# Mutating a nanobody against a C1q domain protein

The target is a C1q domain protein from Eubacteriales.

Target sequence: MQVQLQGSSGGTVANNVNVLFDTVINSPSANITYNAGTGTFFVQQPGNYLISWWVNTDGAGAETTVNFGIRVLSGSVFPSVFASSPSPVTTLQLNGSVLLTVTGTPTTFSLFNNSGATVSYGTSDVQANLVIIGLT

Starting nanobody, numbered sequentially along its chain: QVQLVESGGGLVQAGGSLRLSCAASGITSDILEMAWYRQDPGKQRALVARITSPGDSEYDDSVKGRFTISRDNAKNTVHLQMNSLKPEDTAVYYCNAFAGREKRNYWGQGTQVTVSS

Co-folded model of the target and the binder:
């Protein structure tokens, strides 16, 4: 599955709030479903999954390290996995990847802002991207 | 035919309690997530609480510790227990269900909650 955020040019995401991807680019498997209303992904088959994502950011204050991560909300026991800006720099493309093991179904996860502050999205045509693929 | 039928709204004094209920029918696949939204006049619907089919819940910060969402998967029902109500909680409350196979959000008609001081 691949999703993007295309409708939030110059928009914001508050601390502890999910990125609300608004565009489904491709959804070839019935085993992965996305709720655009809540920013929640549902994985309905056990296995190993690669999640790759990026977010364009343009502001959270000069003293803020931008931090986003994948969190598992239910279904599997899995630690949150974060990426952060290399220093208090808030204009960048932040990216990350997660090797997720799904043991119980449905396993739910989201990409969320963990920066401790509201983050502004960039003004580009695409503000965020996420791909999830099954490995096994 | 899909229907979400809400009940339990009404007029209550500040500090009181209400229990909202919603029954979903006509959805033939698993309902992966159910939620309550509120709408103020002239504004978009805002998420109040959501609950996944495994039972994980999340709340808007303004209602944490006062409201409790629960669901009965066998009956496809969701409830919102609203305690310690404030005049600011006055709104139309909408039930929502996300169906996995249909990949669709379904909405109820709304129920009015009015909290008097």
């Amino acid at each position: 599955m691949q999703v993007q955020l295309q409708g939030s040019s110059g928009g914001t995401v508050a601390n502890n709030v999910n990125v609300l991807f608004d565009t489904v680019i491709n959804s070839p498997s019935a085993n992965i479903t996305y709720n655009a209303g809540t920013g929640t992904f549902f994985v309905q088959q056990p296995g190993n999954y690669l999640i790759s994502w990026w977010v364009n950011t343009d502001g959270a204050g000069a003293e803020t390290t931008v931090n986003f991560g994948i969190r598992v909300l239910s279904g599997s026991v899995f630690p949150s996995v974060f990426a952060s800006s290399p220093s208090p720099v808030t204009t960048l493309q932040l990216n990350g990847s997660v090797l997720l093991t799904v043991t119980g179904t449905p396993t739910t996860f989201s990409l969320f802002n963990n920066s401790g502050a509201t983050v502004s999205y960039g003004t580009s045509d695409v503000q965020a991207n996420l791909v999830i693929i099954g490995l096994t | 035919q899909v229907q979400l039928v809400e009940s339990g709204g009404g007029l209550v004094q500040a500090g009181g309690s209400l229990r909202l209920s919603c029954a979903a029918s006509g959805i033939t696949s698993d309902i992966l997530e159910m939620a309550w939204y509120r709408q103020d006049p002239g504004k978009q619907r805002a998420l109040v609480a959501r609950i996944t089919s495994p039972g994980d819940s999340e709340y808007d910060d303004s209602v944490k510790g006062r409201f409790t969402i629960s669901r009965d998967n066998a009956k496809n029902t969701v409830h919102l227990q609203m305690n310690s109500l404030k005049p600011e909680d006055t709104a139309v409350y909408y039930c929502n269900a996300f169906a996995g196979r249909e990949k669709r959000n379904y909405w109820g008609q709304g129920t009015q909650v009015t909290v008097s001081s």

Every structure and binding outcome here comes from computation, not measurement.

## Phenylalanine in place of Glu33

Q: Would phenylalanine in place of Glu33 make the binder better?

A: Probably not; it looks far worse than the starting design, which stays as the template, the best design so far. Glu33 hydrogen-bonds to target Asn35 and Thr38 and rests against target Phe42. The mutant cannot be placed reliably, perhaps because phenylalanine cannot supply those bonds.

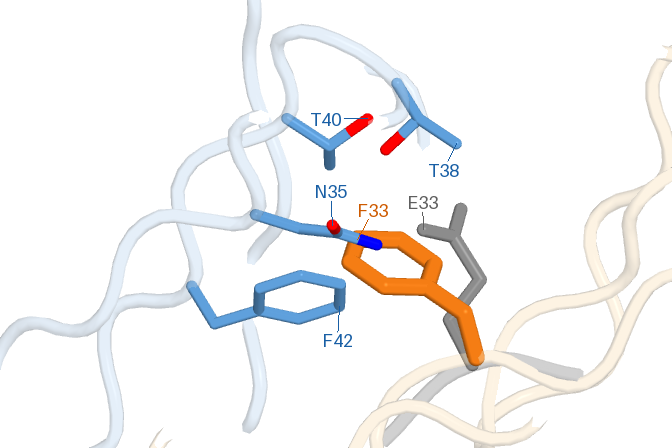
Phenylalanine (orange) in place of Glu33 (gray), overlaid on the template's pose, with target Asn35, Thr38, Thr40 and Phe42 (blue). Throughout, dashed lines are the polar contacts of just the one model drawn; a bond that most other predictions lack is treated as absent in the text.

## Aspartate in place of Glu33

Q: What does aspartate in place of the binder's Glu33 do to affinity?

A: It lowers predicted affinity sharply, leaving no dependable binding geometry. Aspartate keeps the charge but is one carbon shorter, so reaching target Asn35 and Thr38 probably requires glutamate's length.

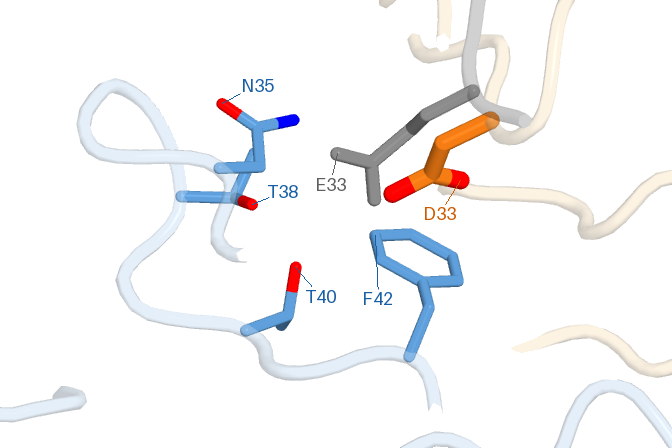
Aspartate in place of Glu33, with target Asn35, Thr38, Thr40 and Phe42.

## Isoleucine in place of Ser57, serine in place of Asn105

Q: How do isoleucine in place of Ser57 and serine in place of Asn105 affect the nanobody's binding strength?

A: Predicted binding strength increases, and both mutations enter the template. Neither residue at 57 contacts the target steadily. Asn105 hydrogen-bonds to target Asn35, which the smaller serine only grazes. Elsewhere, binder Asp56 gains a hydrogen bond to target Thr108, and binder Lys103 bonds to the target backbone at Ser27 and Ser29. These may compensate, but neither mutation can be credited alone.

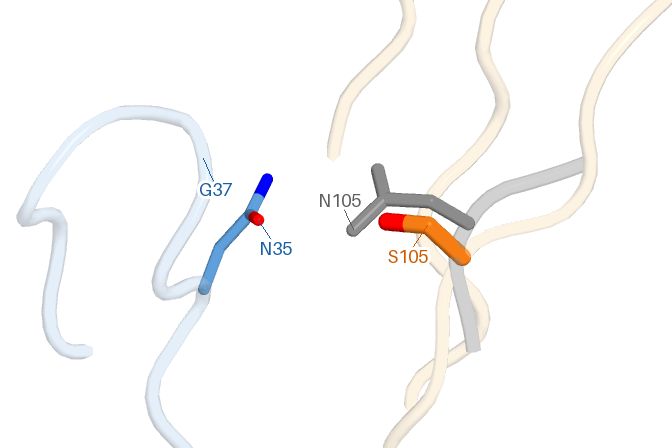
Serine in place of Asn105, with target Asn35 and Gly37.

## Tyrosine in place of Arg50, alanine in place of Ile57

Q: What happens to affinity when the binder takes tyrosine in place of Arg50 and alanine in place of Ile57?

A: Predicted affinity rises, and both are carried forward. Arg50 touches target Thr38 and hydrogen-bonds to Thr40. Tyrosine instead bonds to target Asn18 and lies against Thr38, Thr40 and Leu73, whose methyl groups plausibly suit its ring. Binder Glu33 also gains a bond to target Thr40, while position 57 still makes no steady contact.

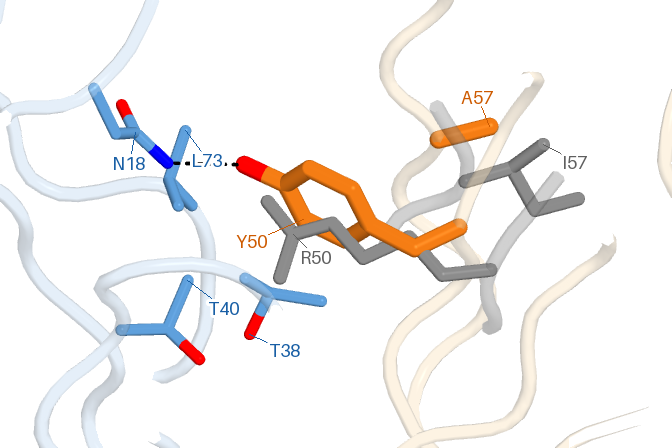
Tyrosine in place of Arg50 and alanine in place of Ile57, with target Asn18, Thr38, Thr40 and Leu73.

## Arginine in place of Tyr50

Q: Is arginine in place of the binder's Tyr50 a gain-of-affinity mutation?

A: No, it reduces predicted affinity, so tyrosine stays. Arginine keeps contact with target Thr38 but gives up Asn18, Thr40 and Leu73, and binder Glu33 loses its bond to target Thr40. Because Ala57 is unchanged, this reversal isolates the benefit of tyrosine.

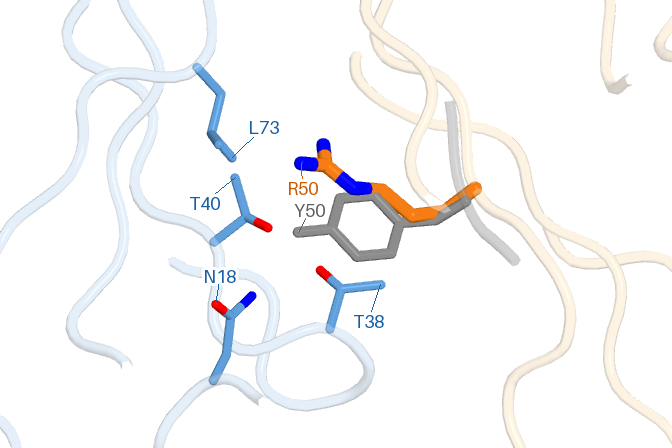
Arginine in place of Tyr50, with target Asn18, Thr38, Thr40 and Leu73.

## Methionine in place of Leu32, leucine in place of Asp56

Q: How is the nanobody's binding affected by methionine in place of Leu32 and leucine in place of Asp56?

A: Very negatively, in the prediction. Methionine keeps target Phe42 and adds Pro106, while Leu56 keeps target Leu73 but loses Ser74. Binder Thr52 also loses its hydrogen bond to that serine, and binder Tyr50 parts from target Leu73. Disturbing this patch may be the cost, though either mutation could be responsible.

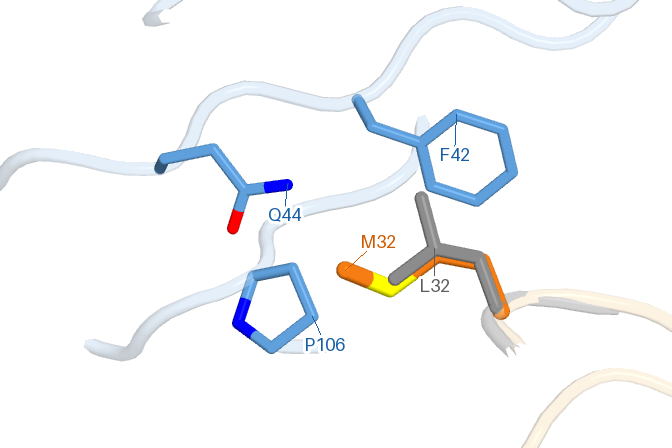
Methionine in place of Leu32, with target Phe42, Gln44 and Pro106.

## Glutamate in place of Tyr50, tyrosine in place of Asp56

Q: Would glutamate in place of Tyr50 and tyrosine in place of Asp56 make the binder better?

A: Probably not; it looks far worse. Tyr56 touches target Leu73 and Ser74, as aspartate does, but Glu50 retains only target Thr38. Losing the ring at 50 and its bond to target Asn18 is a plausible cause, although the pair is not separated.

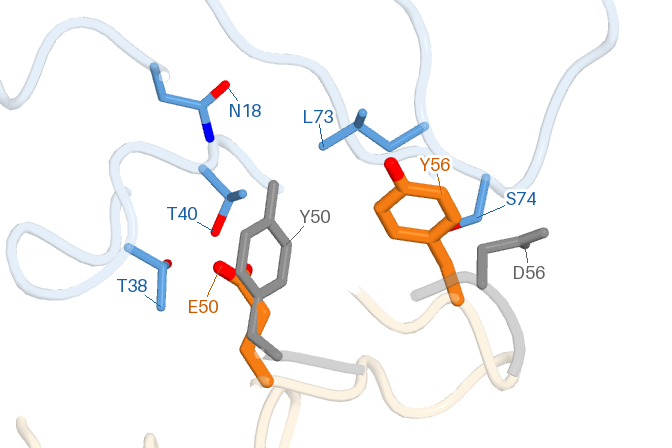
Glutamate in place of Tyr50 and tyrosine in place of Asp56, with target Asn18, Thr38, Leu73 and Ser74.

## Leucine in place of Phe98

Q: What does leucine in place of the binder's Phe98 do to affinity?

A: It greatly lowers predicted affinity, and the mutant's placement is uncertain. Phe98, in CDR3, lies across target Thr33, Tyr34, Asn35 and Phe42. Leucine is also hydrophobic, but probably cannot cover this strand surface as a broad, flat ring does.

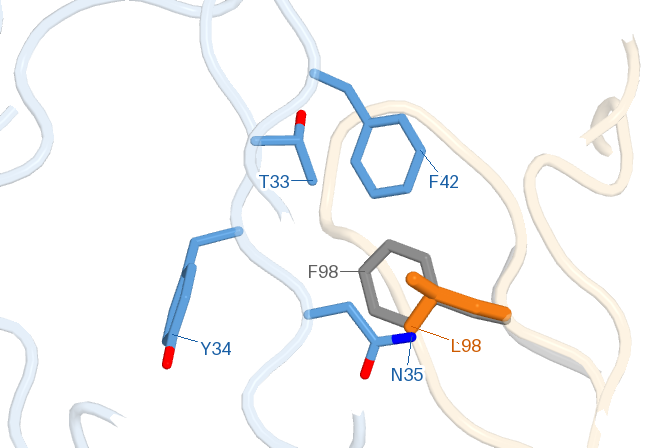
Leucine in place of Phe98, overlaid on the template's pose, with target Thr33, Tyr34, Asn35 and Phe42.

## Lysine in place of Leu32, glutamine in place of Asp56

Q: What impact do lysine in place of Leu32 and glutamine in place of Asp56 have on the nanobody's binding strength?

A: Predicted binding strength decreases steeply, and no convincing complex emerges. In the template, Leu32 meets target Phe42, and Asp56 meets target Leu73 and Ser74. Lysine's charge may suit a hydrophobic contact poorly, but glutamine could contribute too.

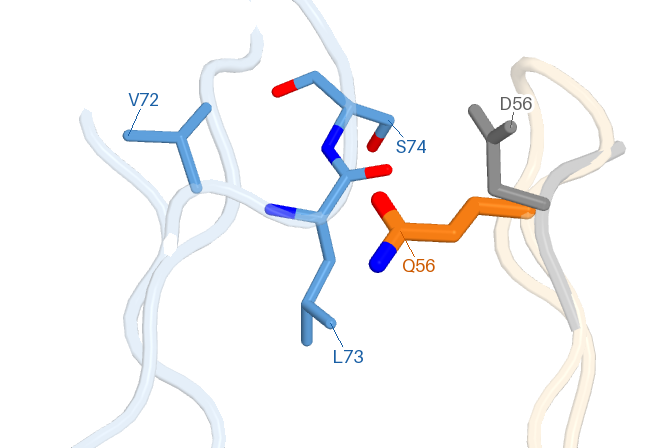
Glutamine in place of Asp56, overlaid on the template's pose, with target Val72, Leu73 and Ser74.

## Phenylalanine in place of Leu32, serine in place of Gly100

Q: What happens to affinity when the binder takes phenylalanine in place of Leu32 and serine in place of Gly100?

A: Predicted affinity falls a long way, despite added contacts. Phe32 keeps target Phe42 and reaches Pro106. Ser100 touches target Phe42 and makes a backbone hydrogen bond with target Thr33, which glycine only brushes. However, binder Phe98 loses target Thr33, and binder Thr52 loses its bond to target Ser74. The larger residues may displace useful neighbours.

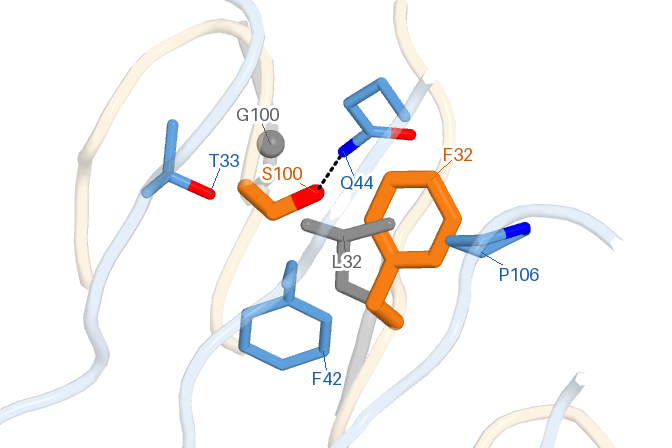
Phenylalanine in place of Leu32 and serine in place of Gly100, with target Thr33, Phe42, Gln44 and Pro106.

## Asparagine in place of Gly100

Q: Is asparagine in place of the binder's Gly100 a gain-of-affinity mutation?

A: Yes, predicted affinity improves, and this mutant becomes the template. Where glycine merely skims target Thr33, asparagine hydrogen-bonds to target Gln44. Binder Lys103 also gains a bond to target Thr33. Amides both donate and accept hydrogen bonds, which probably makes asparagine a good partner for glutamine.

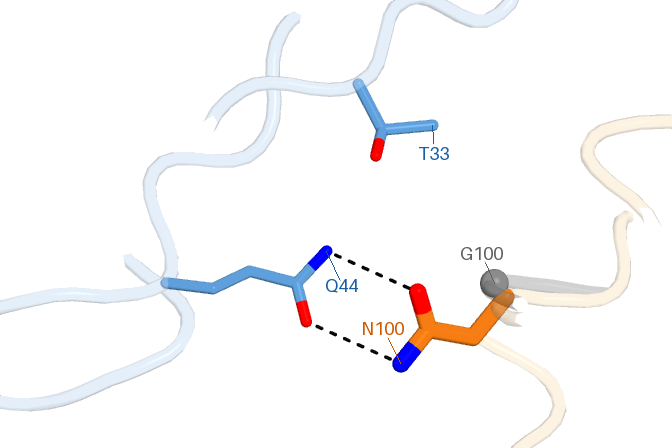
Asparagine in place of Gly100, with target Thr33 and Gln44.

## Glutamate in place of Asp56

Q: How is binding affected by glutamate in place of the binder's Asp56?

A: Predicted binding hardly changes, so the template keeps aspartate. Both acids rest against target Leu73 and Ser74, suggesting that this CDR2 position tolerates extra length without profiting from it.

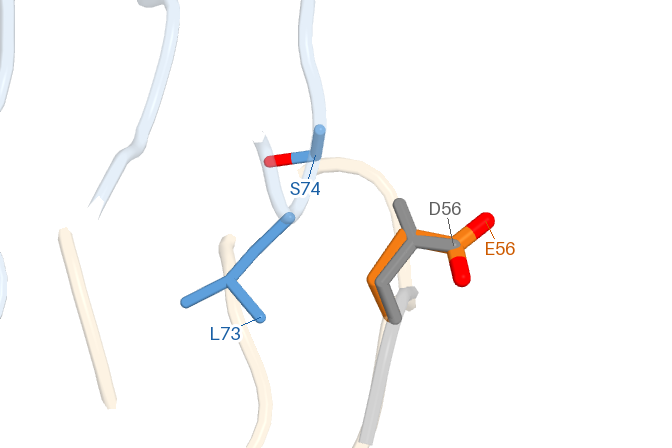
Glutamate in place of Asp56, with target Leu73 and Ser74.

## Arginine in place of Tyr50, with Asn100 present

Q: Would arginine in place of Tyr50 make the current template better?

A: Probably not; it looks worse. Arginine now hydrogen-bonds to target Thr38 and Thr40, but lacks tyrosine's bond to target Asn18 and contact with Leu73. Its polar contacts apparently cannot replace what the ring and hydroxyl provide.

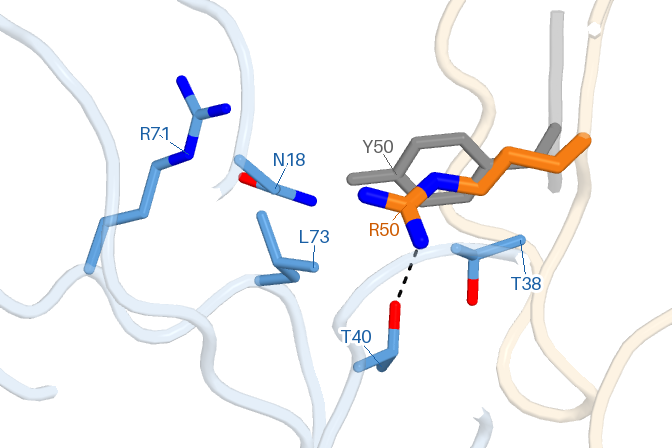
Arginine in place of Tyr50, with target Asn18, Thr38, Thr40, Arg71 and Leu73.

## Aspartate in place of Glu33, with Tyr50 and Asn100 present

Q: What does aspartate in place of Glu33 do to this template's affinity?

A: It lowers predicted affinity drastically, and the mutant has no trustworthy placement. Glu33 now hydrogen-bonds to target Asn35, Thr38 and Thr40. The shorter acid probably cannot span this network, and the gains elsewhere do not rescue it.

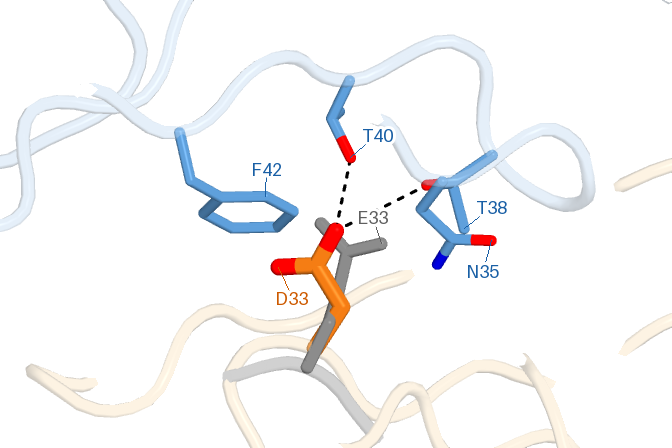
Aspartate in place of Glu33, with target Asn35, Thr38, Thr40 and Phe42.

## Leucine in place of Pro54

Q: What impact does leucine in place of the binder's Pro54 have on binding strength?

A: Predicted binding strength increases, and leucine joins the template. Proline grazes target Ser74; leucine lightly brushes target Ser74, Gly75 and Pro106. Binder Leu32 gains target Pro106 and binder Asp56 hydrogen-bonds to target Ser74, although binder Lys103 loses its bond to target Thr33. Leucine's own contacts explain little; removing proline's backbone restraint may let CDR2 settle better.

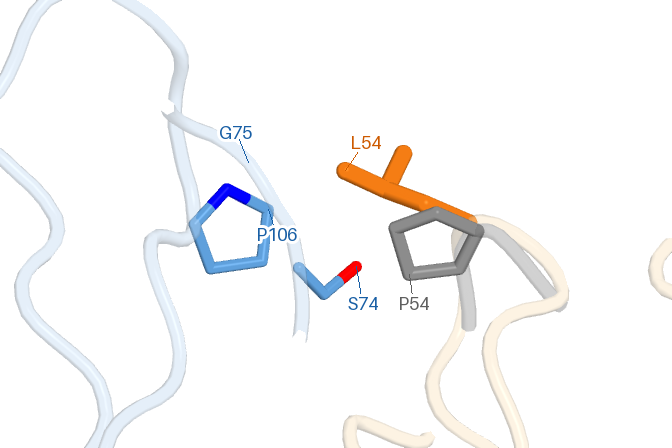
Leucine in place of Pro54, with target Ser74, Gly75 and Pro106.

## Methionine in place of Tyr50, arginine in place of Ser105

Q: What happens to affinity when the binder takes methionine in place of Tyr50 and arginine in place of Ser105?

A: Predicted affinity falls sharply, with no reliable arrangement on the target. Methionine lacks tyrosine's hydroxyl for bonding to target Asn18, and arginine adds bulk and charge where serine scarcely meets target Asn35. Either could be responsible.

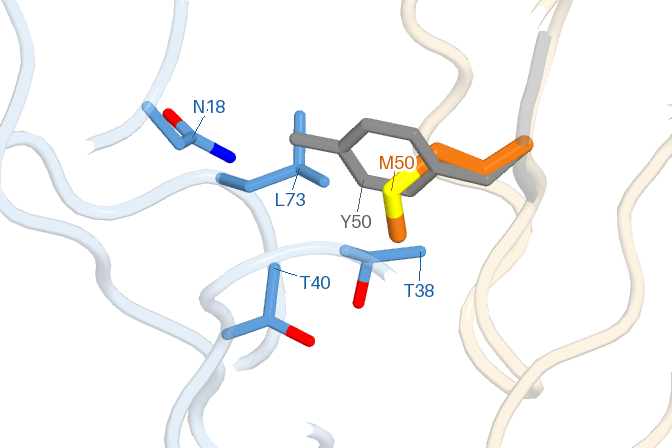
Methionine in place of Tyr50, overlaid on the template's pose, with target Asn18, Thr38, Thr40 and Leu73.

## Asparagine in place of Glu33, glutamine in place of Leu54

Q: Does the binder gain affinity from asparagine in place of Glu33 and glutamine in place of Leu54?

A: No, predicted affinity is greatly reduced, and the complex cannot be modelled with confidence. Leu54 touches the target only lightly, whereas Glu33 bonds to target Asn35, Thr38 and Thr40. The earlier mutants at 33 point to asparagine as the likelier cause, though glutamine is untested alone.

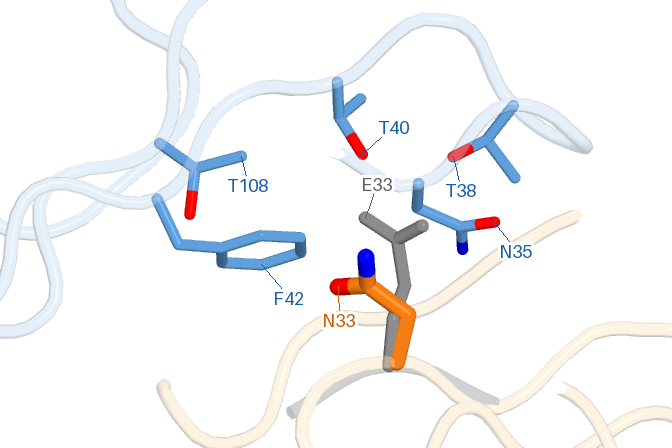
Asparagine in place of Glu33, overlaid on the template's pose, with target Asn35, Thr38, Thr40 and Phe42.

## What this target wants from a binder

The best design carries Tyr50, Leu54, Ala57, Asn100 and Ser105, and is predicted to bind far better than the start.

Final sequence: QVQLVESGGGLVQAGGSLRLSCAASGITSDILEMAWYRQDPGKQRALVAYITSLGDAEYDDSVKGRFTISRDNAKNTVHLQMNSLKPEDTAVYYCNAFANREKRSYWGQGTQVTVSS

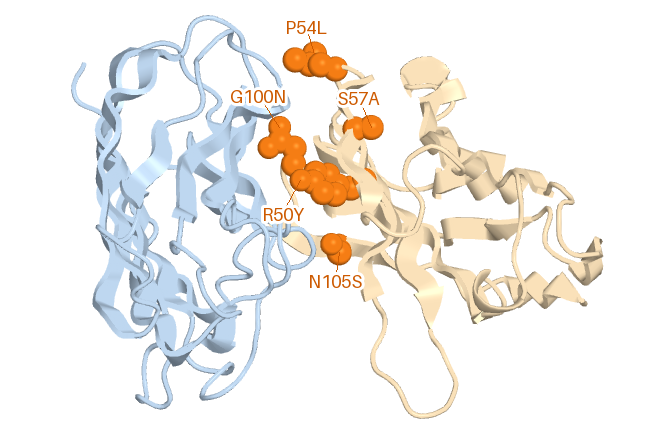
The final complex, with the target pale blue, the binder pale orange and side chains that differ from the start as orange spheres.

The predictions favor three binder anchors: glutamate at 33 to bond with target Asn35, Thr38 and Thr40; phenylalanine at 98 to cover target Thr33 through Asn35 and Phe42; and tyrosine at 50 to reach target Asn18 while lying against Thr38, Thr40 and Leu73.

Around these, they favor asparagine at 100 for target Gln44, leucine over proline at 54, and retaining Leu32 against target Phe42. Binder Thr52 and Asp56 hold target Leu73 and Ser74, with glutamate tolerated at 56. The individual value of Ala57 and Ser105 is unresolved.

They disfavor a shorter or aromatic residue at 33, leucine at 98 and arginine at 50. Replacing Leu32, removing the acid at 56, or putting glutamate or methionine at 50 also looks risky, though that evidence comes only from paired mutations.